# An antibody Fv against a bacterial elongation factor-like protein

The binder covered a patch of strands and loops on a bacterial translation elongation factor-like protein, where valines and threonines lay among charged side chains.

Target: MKEQKPIGEVTHFYGHLGVAIVKFNKVVTVGTTLRFKGATTDFEETVGSMQYDHKSVEGAKKGQEVGLKVKQKAREGDLVFQV

Starting Fv: VH: DVQLQESGPSLVKPSQTLSLTCSVTGDSIDNLVLSWIRKFPGNRLEYMGYVYLEDVTLYNPSLKSRISITRDTSKNQYYLDLNSVTTEDTATYYCANMRGDYWGQGTLVTVSA VL: DIVLTQSPATLSVTPGNSVSLSCRASQSISNNLHWYQQKSHESPRLLIKAASERMSGIPSRFSGSGSGTDFTLSINSVETEDFGMYFCQQVRNNLYTFGGGTKLEIK

Predicted starting complex, target first:
């Protein structure tokens, strides 16, 4: 199992859009492979797109909340790790 | 829509530094992760590296001692510097965003005495 | 270091026929593979992302399949505009690598 410290947390999930809102505690770019992990959640997703303030962006600054398109359901409070 | 355009010299002598500029329109470079890719004679592509923000970079290990990718937000441009070039660095150089859906047209750089 | 091997190196086809292009990864990359087309004197064009997701504006005759280590780009009923180079690219964990390419040419 790789790194144990989370790099972010899911703060909201829009099920109809397949979008997880994640607050990152470090800089993250598209192309980063993430693991979402929570009580009912465990999946990997390579970041293919991000949105910030309704605009497409390719990176998240430390402390930013960004929207990530994900193929599986996430829930508020799920932790996010870099693989 | 986002557009990228490479510029710089087409001929560089061995041992010199190859310096290229990518000019970006249609978005701020602060919103993009900005890559350099090159295509050698014989159609081989090599990912050279990227920059995000002023200090978030990743470089191909084969180039790490010679490459620098930097940017200037006020000009909405980013740059490639490749030190100590040899004829093996002759290639068409492309700038592109990280997702790979926007590419410049490419610029051929020949390294020759 | 993930190596991508594309085969065949050259594929000759008569327009109207269908072809499949192969890309094999030296270790599993899940679905983290892109396909690009590059015609003479043009920049690469992203066709397929994430192994199977066709980009907007790409004709439906292009499709991608596979996961793990074995990936295929299929072109049904090749048209004359389809000739050129095709590259796969692995995109797992930030440092990308490309396959050696397949040249699609007229038979």
């Amino acid at each position: 199992m790789k790194e144990q410290k989370p790099i972010g947390e899911v703060t909201h999930f829009y099920g109809h859009l397949g979008v997880a809102i994640v607050k990152f505690n470090k800089v993250v770019t598209v192309g980063t492979t993430l693991r979402f992990k929570g009580a009912t959640t465990d999946f990997e997703e390579t970041v293919g797109s991000m949105q910030y303030d309704h605009k497409s962006v390719e990176g998240a600054k430390k402390g930013q909340e960004v929207g990530l398109k994900v193929k599986q359901k996430a829930r508020e409070g799920d932790l996010v790790f870099q693989v | 829509d986002v557009q990228l355009q490479e510029s710089g010299p087409s001929l560089v002598k061995p041992s010199q530094t190859l310096s290229l500029t990518c000019s970006v329109t249609g978005d701020s470079i602060d919103n993009l992760v900005l890559s350099w890719i090159r295509k050698f004679p014989g159609n081989r592509l090599e990912y050279m590296g990227y920059v995000y923000l002023e200090d978030v970079t990743l470089y191909n290990p084969s180039l790490k001692s010679r490459i620098s990718i930097t940017r200037d937000t006020s000009k909405n441009q980013y740059y490639l510097d490749l030190n100590s070039v040899t004829t093996e660095d002759t290639a068409t150089y492309y700038c592109a965003n990280m997702r790979g859906d926007y590419w410049g047209q490419g610029t051929l750089v020949t390294v020759s005495a | 270091d993930i190596v991508l091997t594309q085969s065949p190196a050259t594929l000759s086809v008569t327009p109207g026929n269908s072809v499949s292009l192969s890309c094999r990864a030296s270790q599993s990359i899940s679905n983290n593979l892109h396909w690009y087309q590059q015609k003479s004197h043009e920049s690469p064009r992203l066709l397929i992302k994430a192994a199977s997701e066709r980009m907007s504006g790409i004709p439906s005759r292009f499709s991608g399949s596979g996961s793990g280590t074995d990936f295929t780009l299929s072109i049904n009923s090749v048209e004359t505009e389809d000739f050129g180079m095709y590259f796969c690219q692995q995109v797992r964990n930030n440092l990308y690598t490309f396959g050696g390419g397949t040249k699609l040419e007229i038979k």

Every structure and binding effect described here was predicted by computation, not measured. Binder residues carry HC (heavy chain) or LC (light chain) and are numbered sequentially along each chain; unprefixed residues belong to the target.

## The contacts around T29 and E58

Step 1 combined HC V33->T and HC M98->R. The valine had packed against T29 and E58, the methionine against V30, and both had backbone hydrogen bonds to E58. Predicted binding was greatly reduced. No reliable pose emerged, perhaps because both positions needed nonpolar side chains.

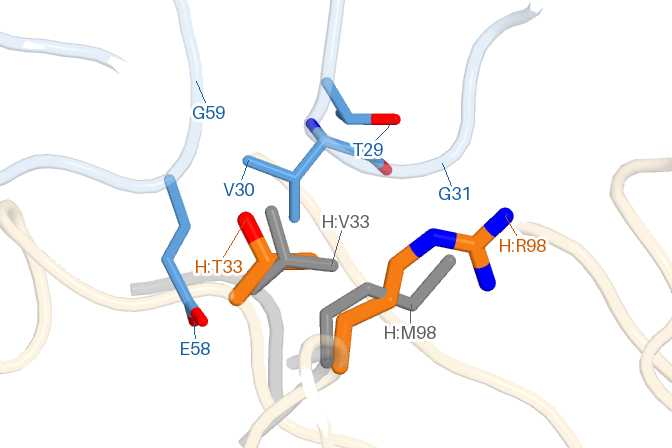
HC V33->T and HC M98->R overlaid on the earlier pose near T29, V30 and E58, with old side chains gray, new ones orange and target residues blue. Here and below, any dashes link polar atoms that lie close in one sampled model; the text goes by what most predictions agree on, which may be fewer bonds.

Step 2 tried HC N31->R and HC V56->E. The asparagine had touched V57 and bonded backbone to backbone with E58; the valine had touched V27. The variant ranked better and became the working design. Those contacts persisted, and the arginine added packing on K55. That may have outweighed their like charges and the loss of two bonds, HC D27 to K55 and HC M98 to E58.

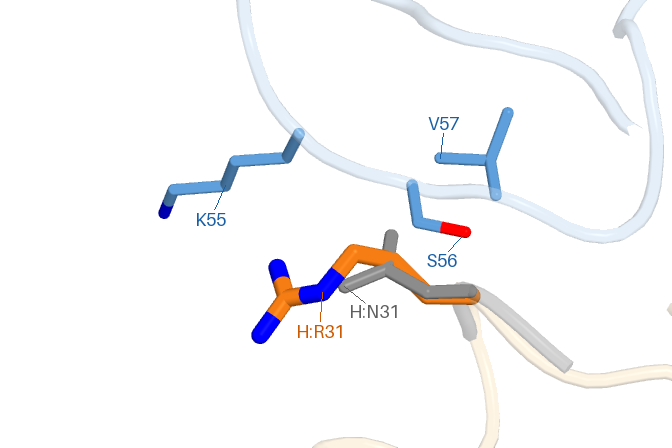
HC N31->R beside K55, S56 and V57.

Step 3 paired HC Y50->W with LC N94->Q. The tyrosine had grazed T29, while the asparagine had hydrogen-bonded to T29, T32 and the G31 backbone. The modelled interface improved, and both swaps were kept. The tryptophan packed on T29, the glutamine added packing on G31 and T32 while still bonding both threonines, and HC R99 reached V30. The larger side chains probably filled spare room.

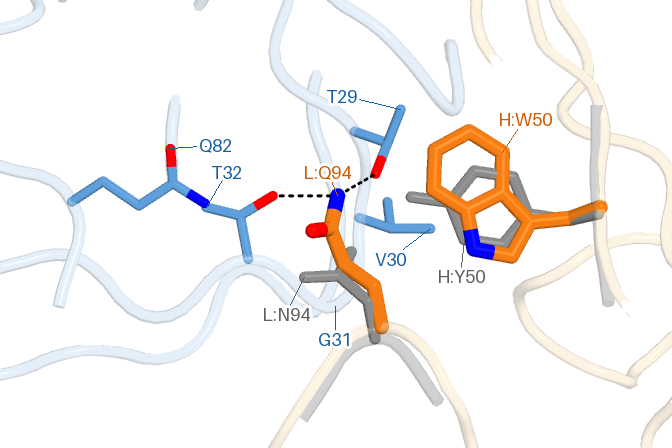
LC N94->Q and HC Y50->W around T29, G31 and T32.

In step 4 came HC L32->Q and HC Y52->F. The leucine had only brushed E58; the tyrosine had lain against V27, T29 and G59, hydrogen-bonding to the G59 backbone. The result was far inferior by the score. Phenylalanine preserved the packing but lacked the hydroxyl for that bond, a plausible cost, and HC R99 lost its bond to S56.

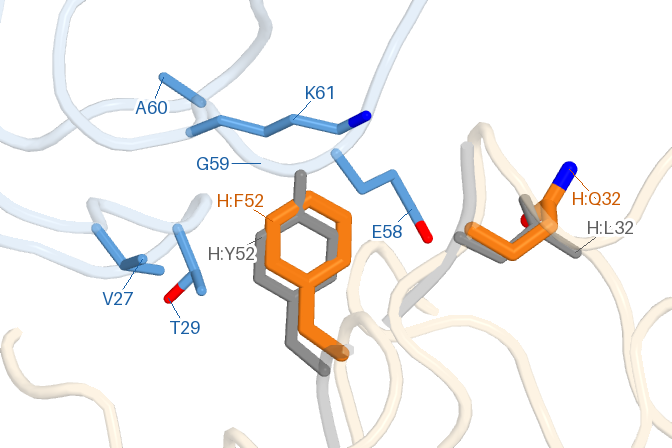
HC Y52->F and HC L32->Q near V27, T29, E58 and G59.

Step 5 tested HC L32->N and LC N93->H, where the old residues had made marginal contact with E58 and G31, respectively. Predicted binding fell sharply. The new asparagine still only brushed E58, and the histidine found no stable partner. Such small changes explained little; the leucine may have supported its own loop.

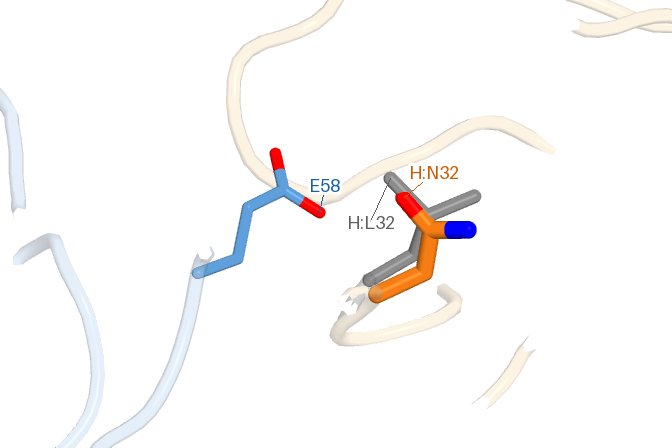
HC L32->N next to E58.

## CDR-H1 and CDR-H2, facing V27 and K61

Step 6 introduced HC D55->E and HC L58->G, at positions with no consistent target contact. This variant was superior by the score and became the working design. Neither new residue engaged the target, and LC Q94 stopped packing on T32, so the contacts did not explain the gain.

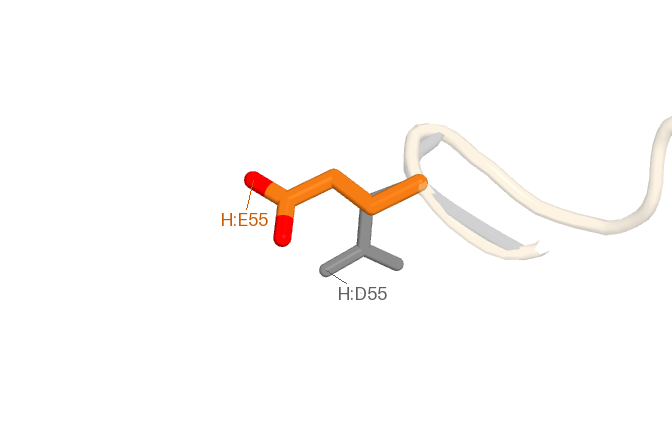
HC D55->E, with no target residue near enough to show.

Step 7 made HC L32->W and HC V33->Y, replacing the leucine at the fringe of E58 and the valine against T29 and E58. By the model, the Fv was much less likely to bind. It had no dependable pose; two large rings probably crowded the site.

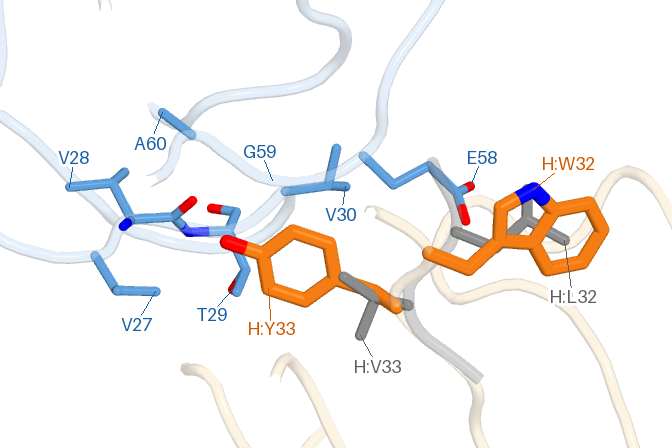
HC V33->Y and HC L32->W overlaid on the earlier pose near T29, V30 and E58.

Step 8 brought HC Y52->W and HC L53->I. The tyrosine had covered V27 and T29 and bonded to G59, and the leucine had rested on K61. The modelled interface deteriorated badly. Both replacements retained the packing, but the G59 bond vanished, as in step 4, again suggesting that the hydroxyl mattered.

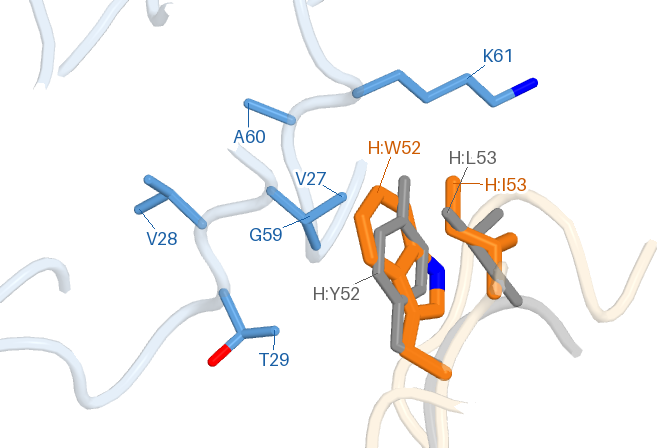
HC Y52->W and HC L53->I against V27, T29, G59 and K61.

Step 9 tried HC R31->Y and HC E56->Y, whose predecessors had touched K55, V57 and E58, and V27, respectively. The pair ranked worse. HC Y56 stayed on V27, while HC Y31 left K55, kept V57 and E58, packed on K61 and the target's Y52, and hydrogen-bonded to Q64. HC L53 lost K61, so the new contacts may have displaced a more useful one.

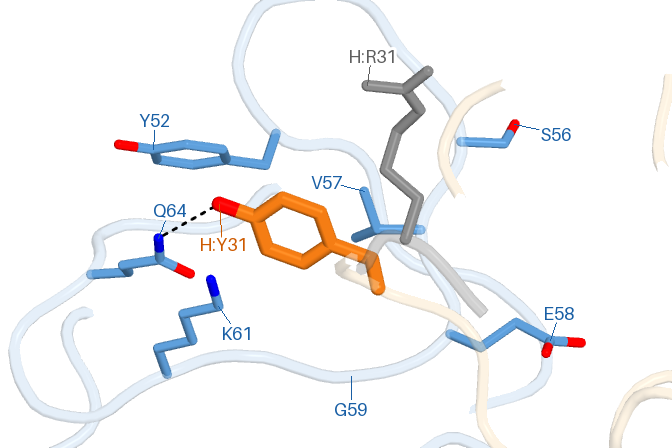
HC R31->Y among the target's Y52, V57, K61 and Q64.

## The E58 site and the light-chain edge

Step 10 joined HC R99->Y to LC Y96->L. The arginine had packed on V30 and held E58 through a salt bridge and a backbone hydrogen bond; the tyrosine had lain on G31. Predicted binding dropped steeply. No trustworthy pose remained, possibly because the charge pairing with E58 was gone.

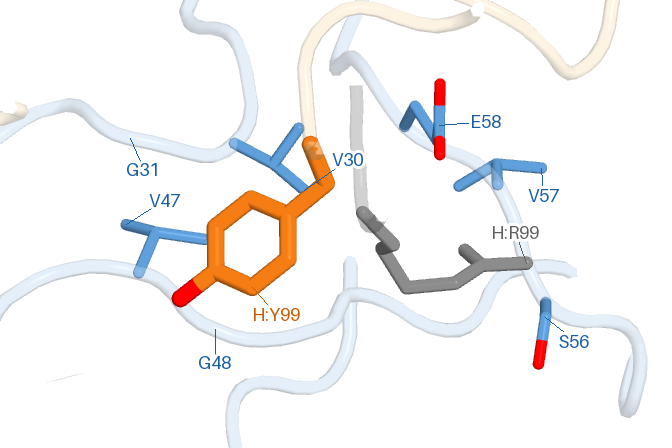
HC R99->Y near V30, S56 and E58.

Step 11 took the same arginine, the partner of V30 and E58, through HC R99->G, alongside LC N31->E at a residue that had skimmed K71. The variant ranked far worse. Glycine retained only the backbone bond to E58. The glutamate gained a salt bridge with K71, which apparently could not compensate.

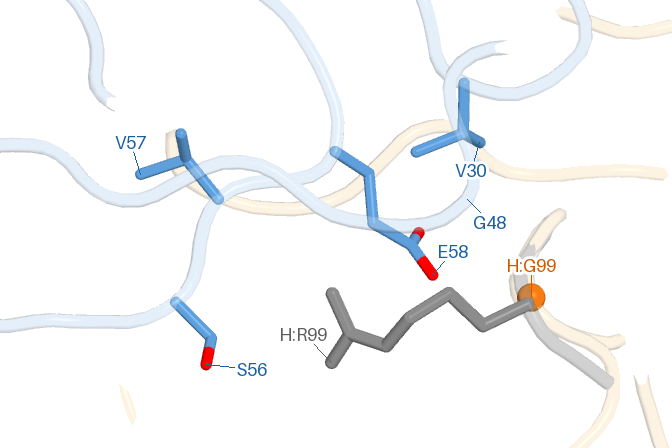
HC R99->G beside V30 and E58.

Step 12 combined HC N97->G and LC R92->N. The asparagine had hydrogen-bonded to E58; the arginine had a salt bridge with E44 and a backbone bond to T33. The modelled interface deteriorated markedly. The glycine lost contact, and LC N92 merely grazed T33 and T46. New links from HC Y102 to E58 and HC D30 to K61 seemed poor substitutes.

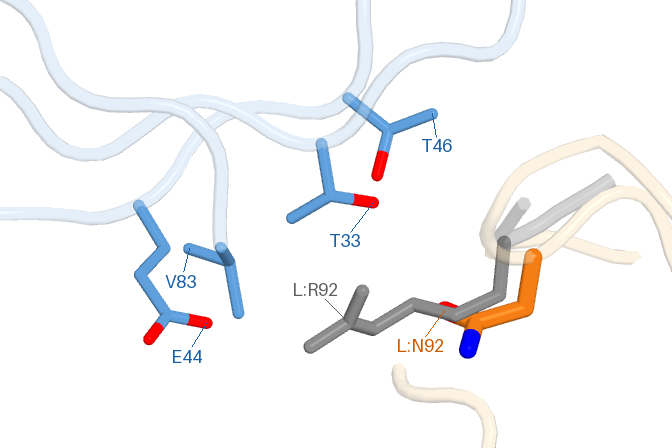
LC R92->N near T33, E44 and T46.

Step 13 tested HC R99->N and LC N31->D, again altering the E58 salt bridge and the faint K71 contact. It was far inferior by the score. The asparagine hydrogen-bonded to E58 but missed V30, and the aspartate paired with K71. With steps 10 and 11, this suggested that arginine's length and charge both counted, though HC R99 was never changed alone.

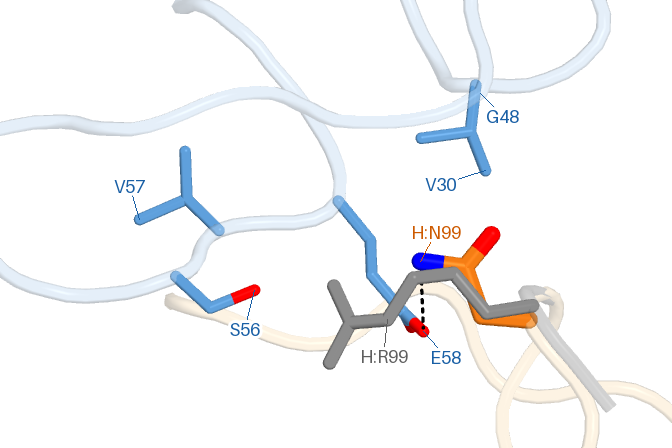
HC R99->N facing V30 and E58.

Step 14 made LC N32->G and LC R92->N. The asparagine had packed on and hydrogen-bonded to T46, and the arginine had engaged T33 and E44. The model judged binding much less likely. LC N92 bonded to T33, but the T46 contacts and E44 salt bridge disappeared, probably loosening the light chain's hold.

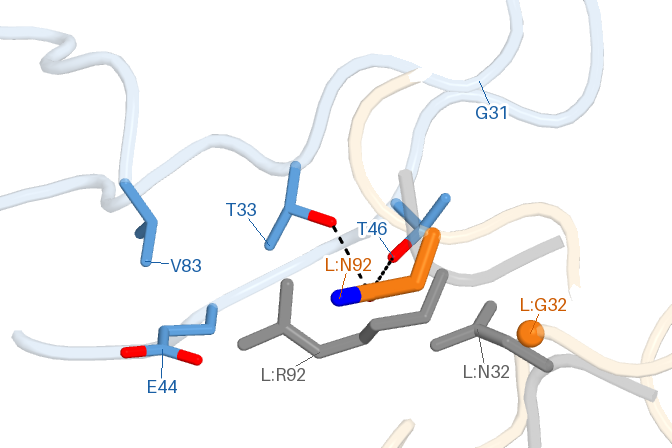
LC R92->N and LC N32->G near T33, E44 and T46.

Step 15 paired HC N97->K, at a hydrogen-bonding partner of E58, with LC R92->T, at the partner of E44 and T33. Predicted binding was greatly reduced, and no credible pose was found. Lysine complemented E58 in charge but may have been too long, while threonine could not form the E44 salt bridge.

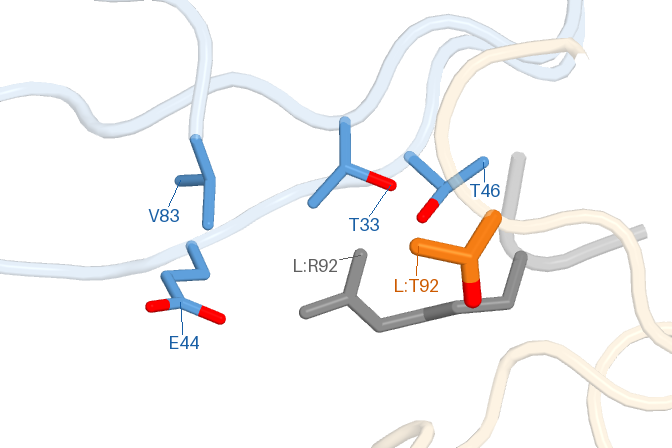
LC R92->T beside T33, E44 and T46.

Step 16 tried HC V33->T and HC M98->K. The valine had packed on T29 and E58, and the methionine on V30. The design ranked far worse. Threonine kept T29 and added a hydrogen bond to the E58 backbone, but packing on E58 and V30 was lost. As in step 1, nonpolar contact seemed preferable here.

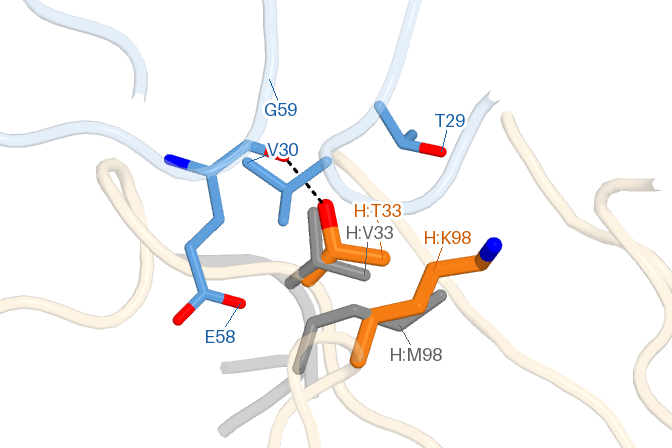
HC V33->T and HC M98->K around T29, V30 and E58.

## The interface as a whole

The best design came from step 6, had a confidently predicted interface and ranked far better than the start. It carried HC N31->R, HC Y50->W, HC D55->E, HC V56->E, HC L58->G and LC N94->Q.

Final Fv: VH: DVQLQESGPSLVKPSQTLSLTCSVTGDSIDRLVLSWIRKFPGNRLEYMGWVYLEEETGYNPSLKSRISITRDTSKNQYYLDLNSVTTEDTATYYCANMRGDYWGQGTLVTVSA VL: DIVLTQSPATLSVTPGNSVSLSCRASQSISNNLHWYQQKSHESPRLLIKAASERMSGIPSRFSGSGSGTDFTLSINSVETEDFGMYFCQQVRNQLYTFGGGTKLEIK

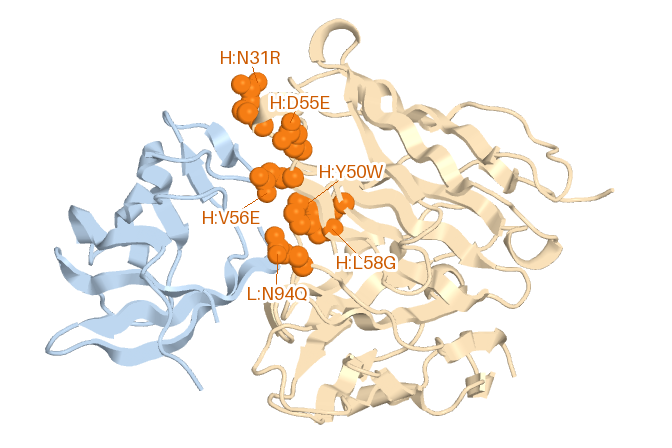
The final complex, with the target pale blue, the binder pale orange and side chains that differ from the start as orange spheres.

Because swaps came in pairs, each position's role remained an inference. The predictions favored surrounding E58 with backbone hydrogen bonds, a short amide at HC 97 and arginine at HC 99. Around V27, T29 and V30, they favored valine at HC 33, methionine at HC 98, tryptophan at HC 50 and tyrosine at HC 52, whose hydroxyl could reach G59. On the light chain, they favored arginine at LC 92 for E44, asparagine at LC 32 for T46 and glutamine at LC 94 for T29 and T32.

They disfavored polar or bulky replacements at HC 32 and HC 33, positive charge at HC 98, and trading the E58 or E44 salt bridge for new contacts elsewhere.